# A nanobody against AmmeMemoRadiSam system protein B

The nanobody covers a surface of AmmeMemoRadiSam system protein B, from Thermococci, where a helical face lies beside a stretch of β-strand. Hydrophobic side chains sit there among polar and charged ones, including several glutamates. All structures and binding outcomes described here are computed, and none has been measured.

The target, possibly one domain of the full protein: MVIASTDMMHYGYAYGYMPFRARGDDLLGRIREWDFRVIQKILEFDYKGMFDEIRKMDHTMCGPGGVATAIVFSRLSGAVEAEVLHYTTSFEVSRSTDAIVGYVSIVMRKA

The starting nanobody: QVQLQESGGGLVQAGGSLRLSCAASGNIRSLNNMGWYRQAPGKEREFVAAIFSIGFTLYADSVKGRFTISRDNAKNTVYLQMNSLKPEDTAVYYCASGGTRYWGQGTQVTVSS

This is the structural model for those sequences.
Amino acid sequence: MVIASTDMMHYGYAYGYMPFRARGDDLLGRIREWDFRVIQKILEFDYKGMFDEIRKMDHTMCGPGGVATAIVFSRLSGAVEAEVLHYTTSFEVSRSTDAIVGYVSIVMRKA
Amino acid sequence: QVQLQESGGGLVQAGGSLRLSCAASGNIRSLNNMGWYRQAPGKEREFVAAIFSIGFTLYADSVKGRFTISRDNAKNTVYLQMNSLKPEDTAVYYCASGGTRYWGQGTQVTVSS
Repeated sequence: MVIASTDMMHYGYAYGYMPFRARGDDLLGRIREWDFRVIQKILEFDYKGMFDEIRKMDHTMCGPGGVATAIVFSRLSGAVEAEVLHYTTSFEVSRSTDAIVGYVSIVMRKA
Repeated sequence: QVQLQESGGGLVQAGGSLRLSCAASGNIRSLNNMGWYRQAPGKEREFVAAIFSIGFTLYADSVKGRFTISRDNAKNTVYLQMNSLKPEDTAVYYCASGGTRYWGQGTQVTVSS
């Protein structure tokens, strides 16, 4: 069993990364959707597709190389299933839209 | 073990609708995230939609606003409501669970213009 936790998108003026604009709950929904495009590739154990998505989106995910390593290690260790355990954003604590970071925890396990 | 059975495919005119079903049985943990993929002749299998146990849904850009994925936990069934169908949506549609560990046999959707 491998658990990968990572910072996803770094959105906002403070990070110089605003690929879209939206208000209120719609903004958080757009950020989550942006992150889940990358997360879906991780759940497929498709680290090459993960890098392709990151490049296409100019995504600001932290440490994609480390996540790719976790994918390869988990597969070599017999993992065949993956699941999102938790997803949240810094907005839940900071209530700031100037700097929003997505966070994900993913488990990769044998069946 | 997980078993997935798709149904609801068929022939439909452009602009029409279809509802696909994926009946699932087996290990409950492997059913936490489920999705739909499709493969058109001569093309690679592509992601269509996913539904997650955390209550979130995700759609490919090409189907967003037209397709809706939903789940009936009591029946262990995932649905794909496909509206405003286009000829480009013609493909074999596959249900998947446990990431991409388990696949159904696929159901053909053909959209005629």

Numbering is sequential along each chain and follows no antibody scheme. The helical part of the site runs from target R32 to E44, and the strand part from V80 to Y87, with R109 to A111 alongside. Edits always refer to the binder, and each mutant is made from the running best and compared with it.

## Mutant 1: R29D

R29D comes out level with the starting design in the prediction. In CDR1, R29 makes a backbone hydrogen bond with target R109 but also brings two positive charges close. Aspartate removes that pairing yet finds no lasting contact, and binder S30 loses its hydrogen bond to target E81. The gains and losses may cancel, and the edit is not kept.

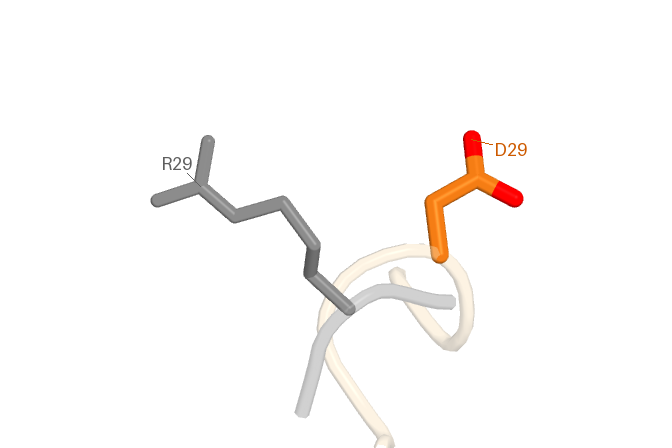
R29D, with the old binder laid onto the new pose and no target residue near enough to draw; close-ups show old side chains in gray, new ones in orange and target residues in blue. In every panel, a dashed line is a polar contact in that particular model; some don't hold up in repeat predictions, and the text doesn't count them.

## Mutant 2: Y102W

With Y102W, the prediction is essentially unchanged. The CDR3 tyrosine only grazes target E81 and A111, and tryptophan has no stable partner. Binder S53 gains a hydrogen bond to target E83, while binder contacts with target R109 and E81 drop away. Tyrosine stays.

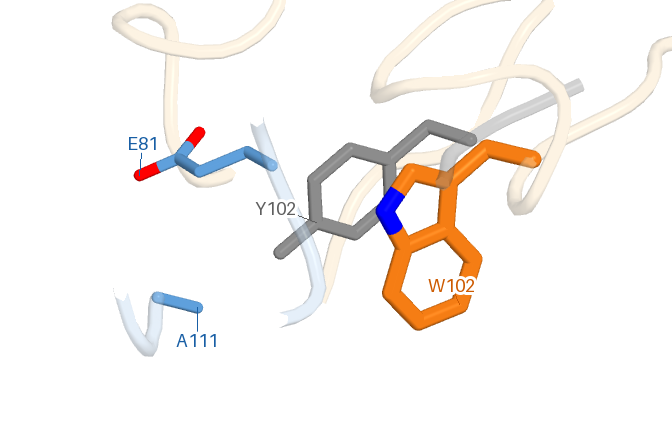
Y102W beside target E81 and A111.

## Mutant 3: N32R

N32R comes out ahead in the prediction. The CDR1 asparagine hydrogen-bonds to target E83 and lies against it, whereas arginine forms a salt bridge with that carboxylate. Binder R101 also gains a salt bridge to target E81 and contact with A111, although binder R29 loses its backbone bond. Better charge pairing along the acidic strand is the likely benefit, and this mutant becomes the running best.

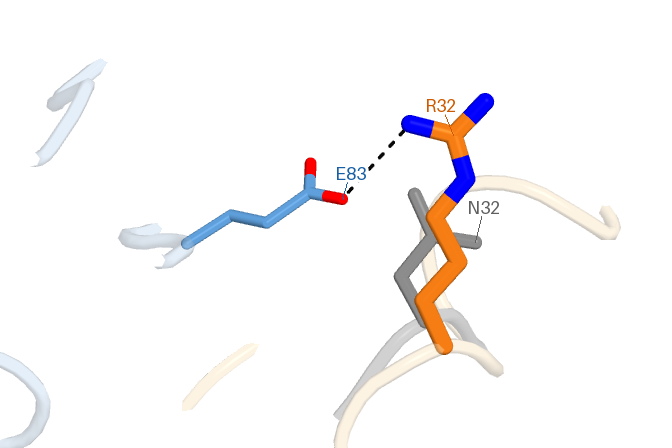
N32R with target E83.

## Mutant 4: N33H/A50H/F56Y/R101I

The prediction puts N33H/A50H/F56Y/R101I behind the running best. In CDR1, H33 improves on a glancing asparagine contact by bonding to the backbone of target A82. In CDR2, H50 is as marginal as the alanine was, and Y56 keeps its packing on target R32 and F36 while bonding to the E33 backbone.

In CDR3, I101 rests on target F45 and V80 but gives up the E81 salt bridge, and binder L58 slips off target F36. The losses may outweigh the new bonds, but no one edit can be blamed. None is kept.

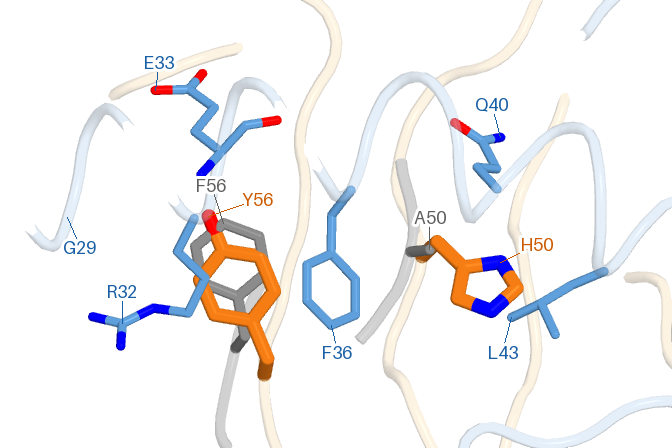
F56Y and A50H among target G29, R32, E33, F36, Q40 and L43.

## Mutant 5: S53R/L58V

S53R/L58V falls far behind in the prediction, with no reliable pose to inspect. Both positions lie in CDR2, where S53 just brushes target E83 and L58 spans target F36, R37 and Q40. Valine may be too short to cover that helical patch, or arginine too bulky beside the strand. Both edits are dropped.

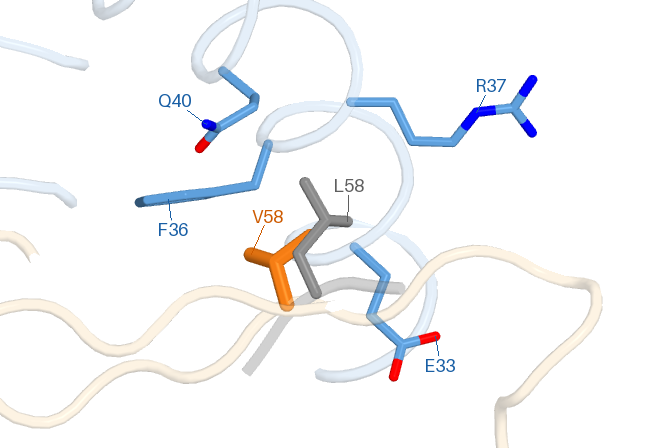
L58V with target E33, F36, R37 and Q40.

## Mutant 6: N33T/F52T/L58W/G98D

N33T/F52T/L58W/G98D also comes out far behind, and the prediction cannot place it with confidence. Threonine removes the CDR2 ring that covers target F36 and L43, while tryptophan adds bulk where leucine fitted. Binder N33 and G98 only skim the strand, but an aspartate at 98 would put negative charge near target E81. Any of these could contribute, and the running best stands.

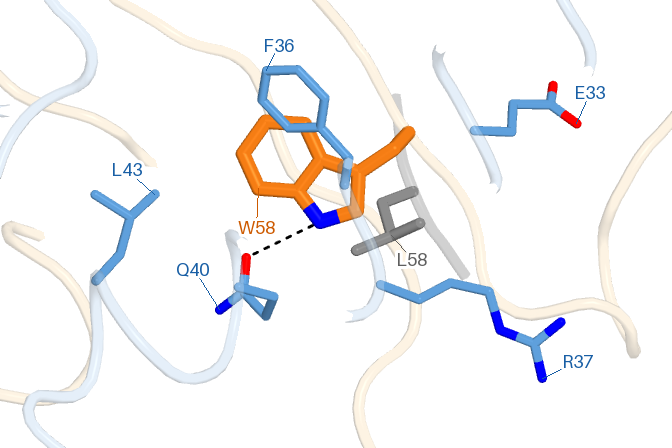
L58W with target E33, F36, R37, Q40 and L43.

## Mutant 7: R101D

R101D comes out about even in the prediction. Arginine lies across target V80, E81 and A111, with a salt bridge to E81; aspartate pairs with target R75 instead. Binder F52 adds packing on target Q40, and binder S53 bonds to the backbone of target V84. The E81 salt bridge therefore looks replaceable, with a partner nearby for either charge. The edit is not carried forward.

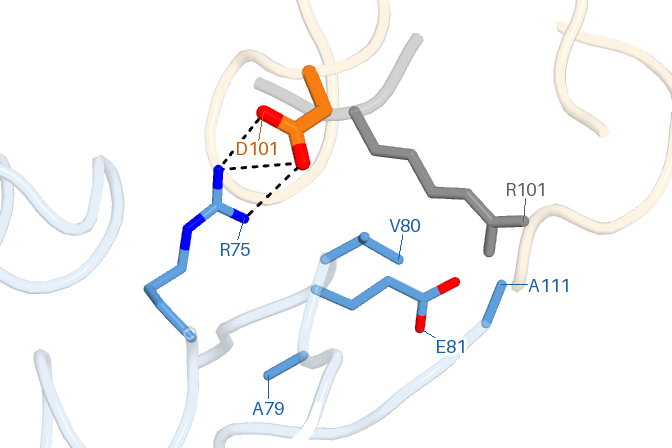
R101D amid target R75, A79, V80, E81 and A111.

## Mutant 8: T100I/R101H

The CDR3 pair T100I/R101H moves ahead in the prediction. Isoleucine leans on target E44 just as threonine does. Histidine stays against target V80 and E81 without the salt bridge, and binder Y102 now hydrogen-bonds to E81. The shorter side chain may let the loop settle better, though the two edits are not separated here. Both enter the running best.

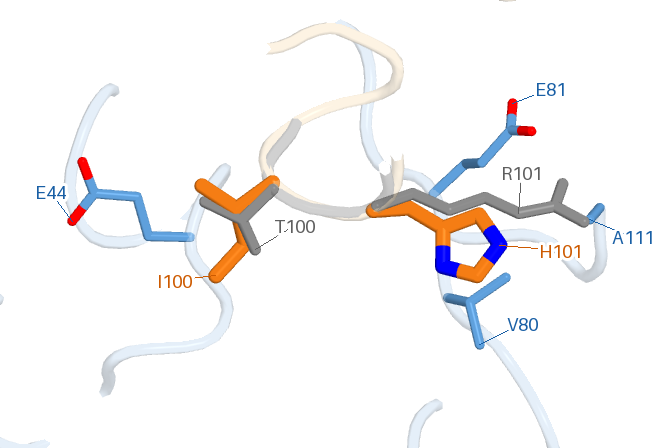
R101H and T100I with target E44, V80, E81 and A111.

## Mutant 9: N33Y/F52Y/T57L/I100T

N33Y/F52Y/T57L/I100T comes out ahead in the prediction. Where N33 hardly reaches the strand, Y33 packs against target Q40 and L43 and hydrogen-bonds to Q40. Y52 preserves the phenylalanine's cover of target F36 and L43 and adds its own bond to Q40. Tyrosine suits a patch where hydrophobic side chains flank an amide.

Binder S53 also settles against target E83 and bonds to the V84 backbone, while binder I54 packs on target V84. Position 57 has no lasting contact before or after, and the restored T100 still meets target E44. The tyrosines are the plausible source of the gain, though neither is tested alone. All four edits are kept.

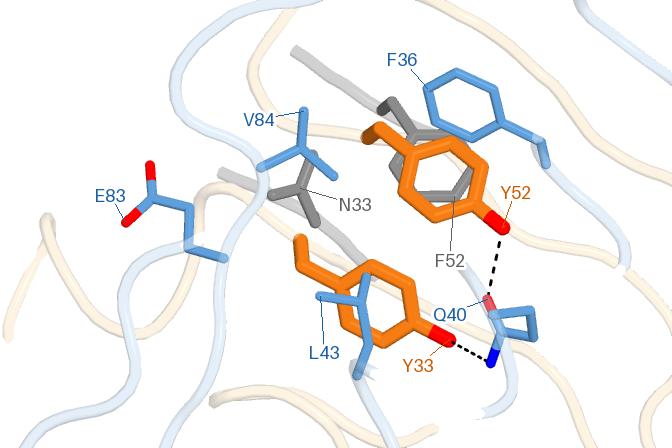
F52Y and N33Y with target F36, Q40, L43, E83 and V84.

## Mutant 10: R29S/Y33W/F56Q/G98L

R29S/Y33W/F56Q/G98L lands far behind in the prediction and yields no trustworthy pose. Glutamine removes the ring that lies on target R32, F36 and Y87. Tryptophan lacks the hydroxyl of Y33, serine shortens the side chain resting on target R109, and leucine may crowd the strand where glycine sat. The causes cannot be separated, and nothing is kept.

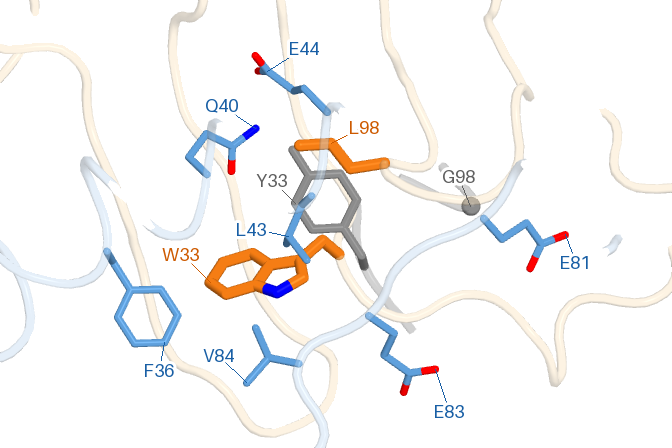
Y33W and G98L, laid onto the earlier design's pose, with target F36, Q40, L43, E44, E81, E83 and V84.

## Mutant 11: S53V/T100R

S53V/T100R comes out behind in the prediction. Valine has no hydroxyl and only grazes target V84, so the serine's bonds to target E83 and the V84 backbone disappear. R100 lies against target E44 without forming a salt bridge. Binder G99 gains a backbone bond to target L43, but binder S30 and Y102 let go of target E81, and binder I54 leaves target V84. A looser hold on the strand probably explains the result, and the edits are dropped.

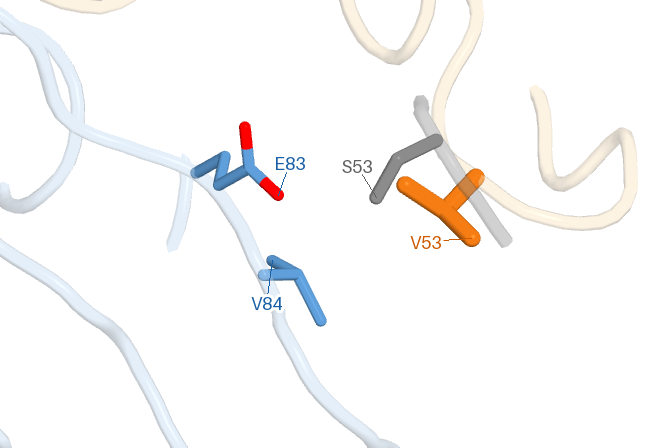
S53V beside target E83 and V84.

## Mutant 12: Y52H

Y52H leaves the prediction about where it was. Histidine keeps the packing on target F36 and the hydrogen bond to Q40 but no longer reaches L43. Binder R32 also loses its packing on target E83. A smaller polar ring seems able to do most of this job, but the running best keeps tyrosine.

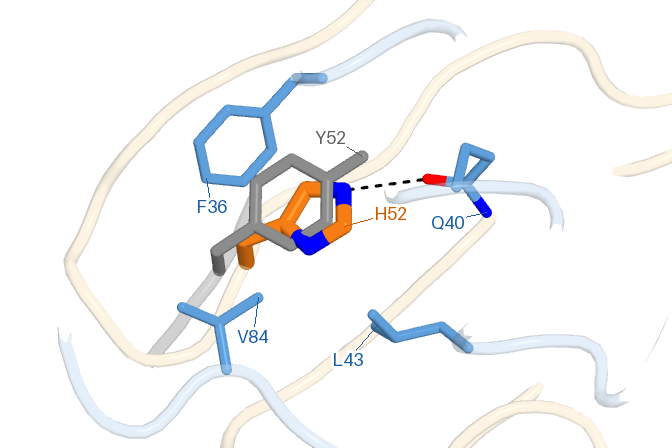
Y52H with target F36, Q40, L43 and V84.

## Mutant 13: S53Y/H101V

The prediction places S53Y/H101V far behind. V101 still touches target V80, as histidine does, but Y53 replaces none of the serine's contacts with target E83 and V84. CDR1 loosens too, with binder R29 moving off target R109 and binder S30 off target E81. The tyrosine may not fit against the strand, although valine could share the blame. Neither is kept.

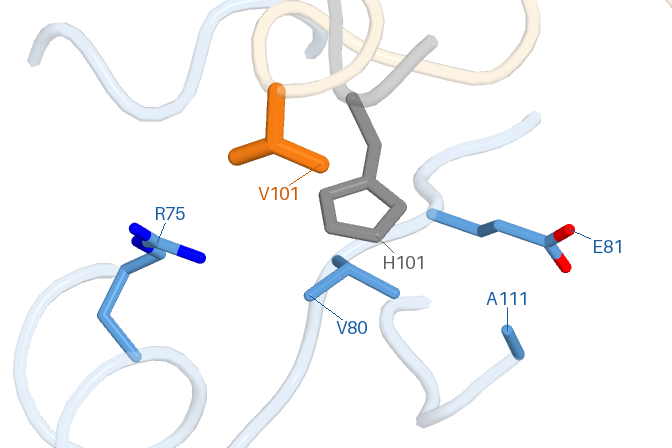
H101V with target R75, V80, E81 and A111.

## Mutant 14: R32Y/S53L/F56Y/L58D

R32Y/S53L/F56Y/L58D comes out far behind in the prediction, with no dependable pose. Tyrosine at 32 cannot form the salt bridge to target E83, and leucine at 53 lacks the serine's hydroxyl. On the helical side, Y56 adds a hydroxyl to the ring beside target F36, and D58 puts charge where leucine packed. Both parts of the interface are probably disturbed, and the mutant is set aside.

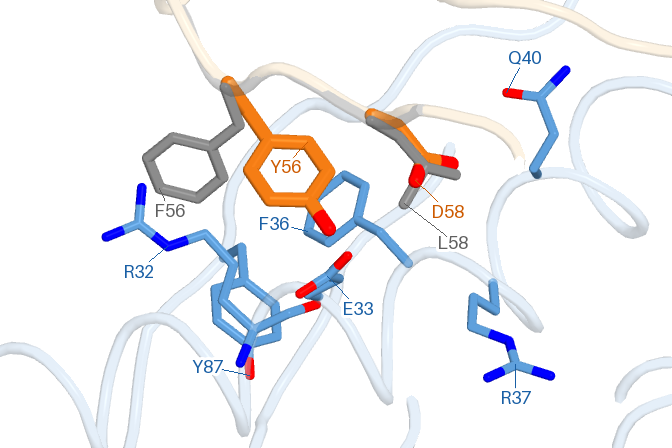
L58D and F56Y, laid onto the earlier design's pose, with target R32, E33, F36, R37, Q40 and Y87.

## Mutant 15: R29Q/Y33H/Y52S/F56R

For R29Q/Y33H/Y52S/F56R, the prediction is again far behind and the placement uncertain. Both tyrosines that bond to target Q40 give way to smaller residues, and arginine replaces a ring beside the positively charged target R32. Glutamine at 29 removes the like-charge pairing with target R109, evidently without rescuing the design. Lost aromatic cover is a reasonable suspect, and the running best is unchanged.

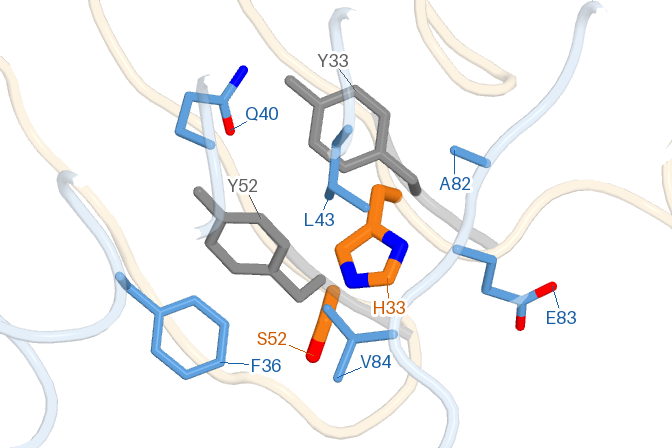
Y33H and Y52S, laid onto the earlier design's pose, with target F36, Q40, L43, A82, E83 and V84.

## Mutant 16: Y52D/S53Y

Y52D/S53Y trails far behind in the prediction. Neither new side chain holds a stable contact, so these positions lose both the helix at target F36, Q40 and L43 and the strand at E83 and V84. Binder R32 and I54 also lose packing on the strand, and a new contact between binder H101 and target E81 apparently does little to compensate. Both edits are discarded.

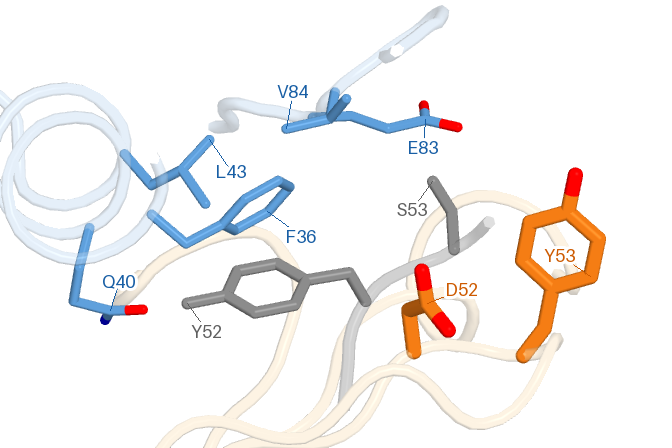
Y52D and S53Y with target F36, Q40, L43, E83 and V84.

## Mutant 17: S53T/L58D

S53T/L58D comes out far behind in the prediction and gives no convincing pose. Threonine retains a hydroxyl but adds a branch close to target E83 and V84. Aspartate might in principle pair with target R37, but it is a poor substitute for leucine against F36. Either edit could be responsible, and neither is kept.

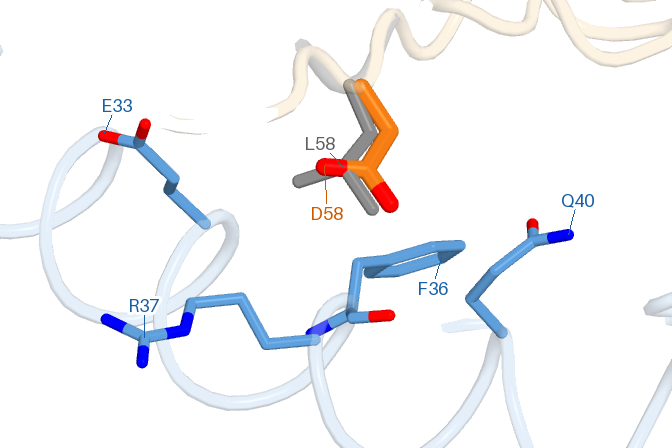
L58D, laid onto the earlier design's pose, with target E33, F36, R37 and Q40.

## The overall best and what the target favors

The best design is mutant 9, which differs from the start by N32R/N33Y/F52Y/T57L/R101H. It comes out far ahead of the start in the prediction, with a confidently modelled interface.

Its sequence: QVQLQESGGGLVQAGGSLRLSCAASGNIRSLRYMGWYRQAPGKEREFVAAIYSIGFLLYADSVKGRFTISRDNAKNTVYLQMNSLKPEDTAVYYCASGGTHYWGQGTQVTVSS

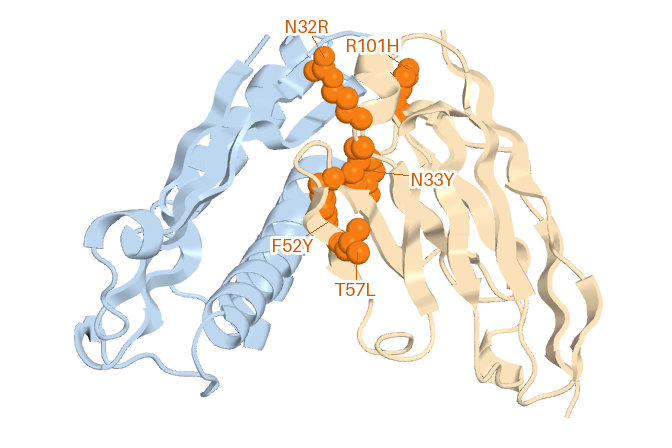
The whole final complex, with the target in pale blue, the binder in pale orange and the side chains that differ from the start as orange spheres.

Over the helix, the predictions favor hydrophobic cover of target F36 and L43 together with hydrogen bonds to Q40. Binder Y33 and Y52 supply both, and histidine is tolerated at 52. Binder I54, F56 and L58 complete the packing around target F36. The unedited framework contributes as well, with binder Y37 and F47 at target Q40, Y37 at target E44, and binder K64 paired with target E33.

Along the strand, the predictions favor arginine at binder position 32 opposite target E83, the only gain traced to a single edit. Beside it they favor a small serine at 53, bonding to target E83 and the V84 backbone. Binder S30 and Y102 hydrogen-bond to target E81, and binder H101 rests on target V80. Positions 29, 101 and 102 each accept a substitution with little predicted change.

The changes to avoid are larger side chains at 53, small non-aromatic ones at 52, and replacement of F56 or L58. Every mutant carrying one of these comes out behind in the prediction, although always with other edits present, so the case against each rests on that recurring pattern.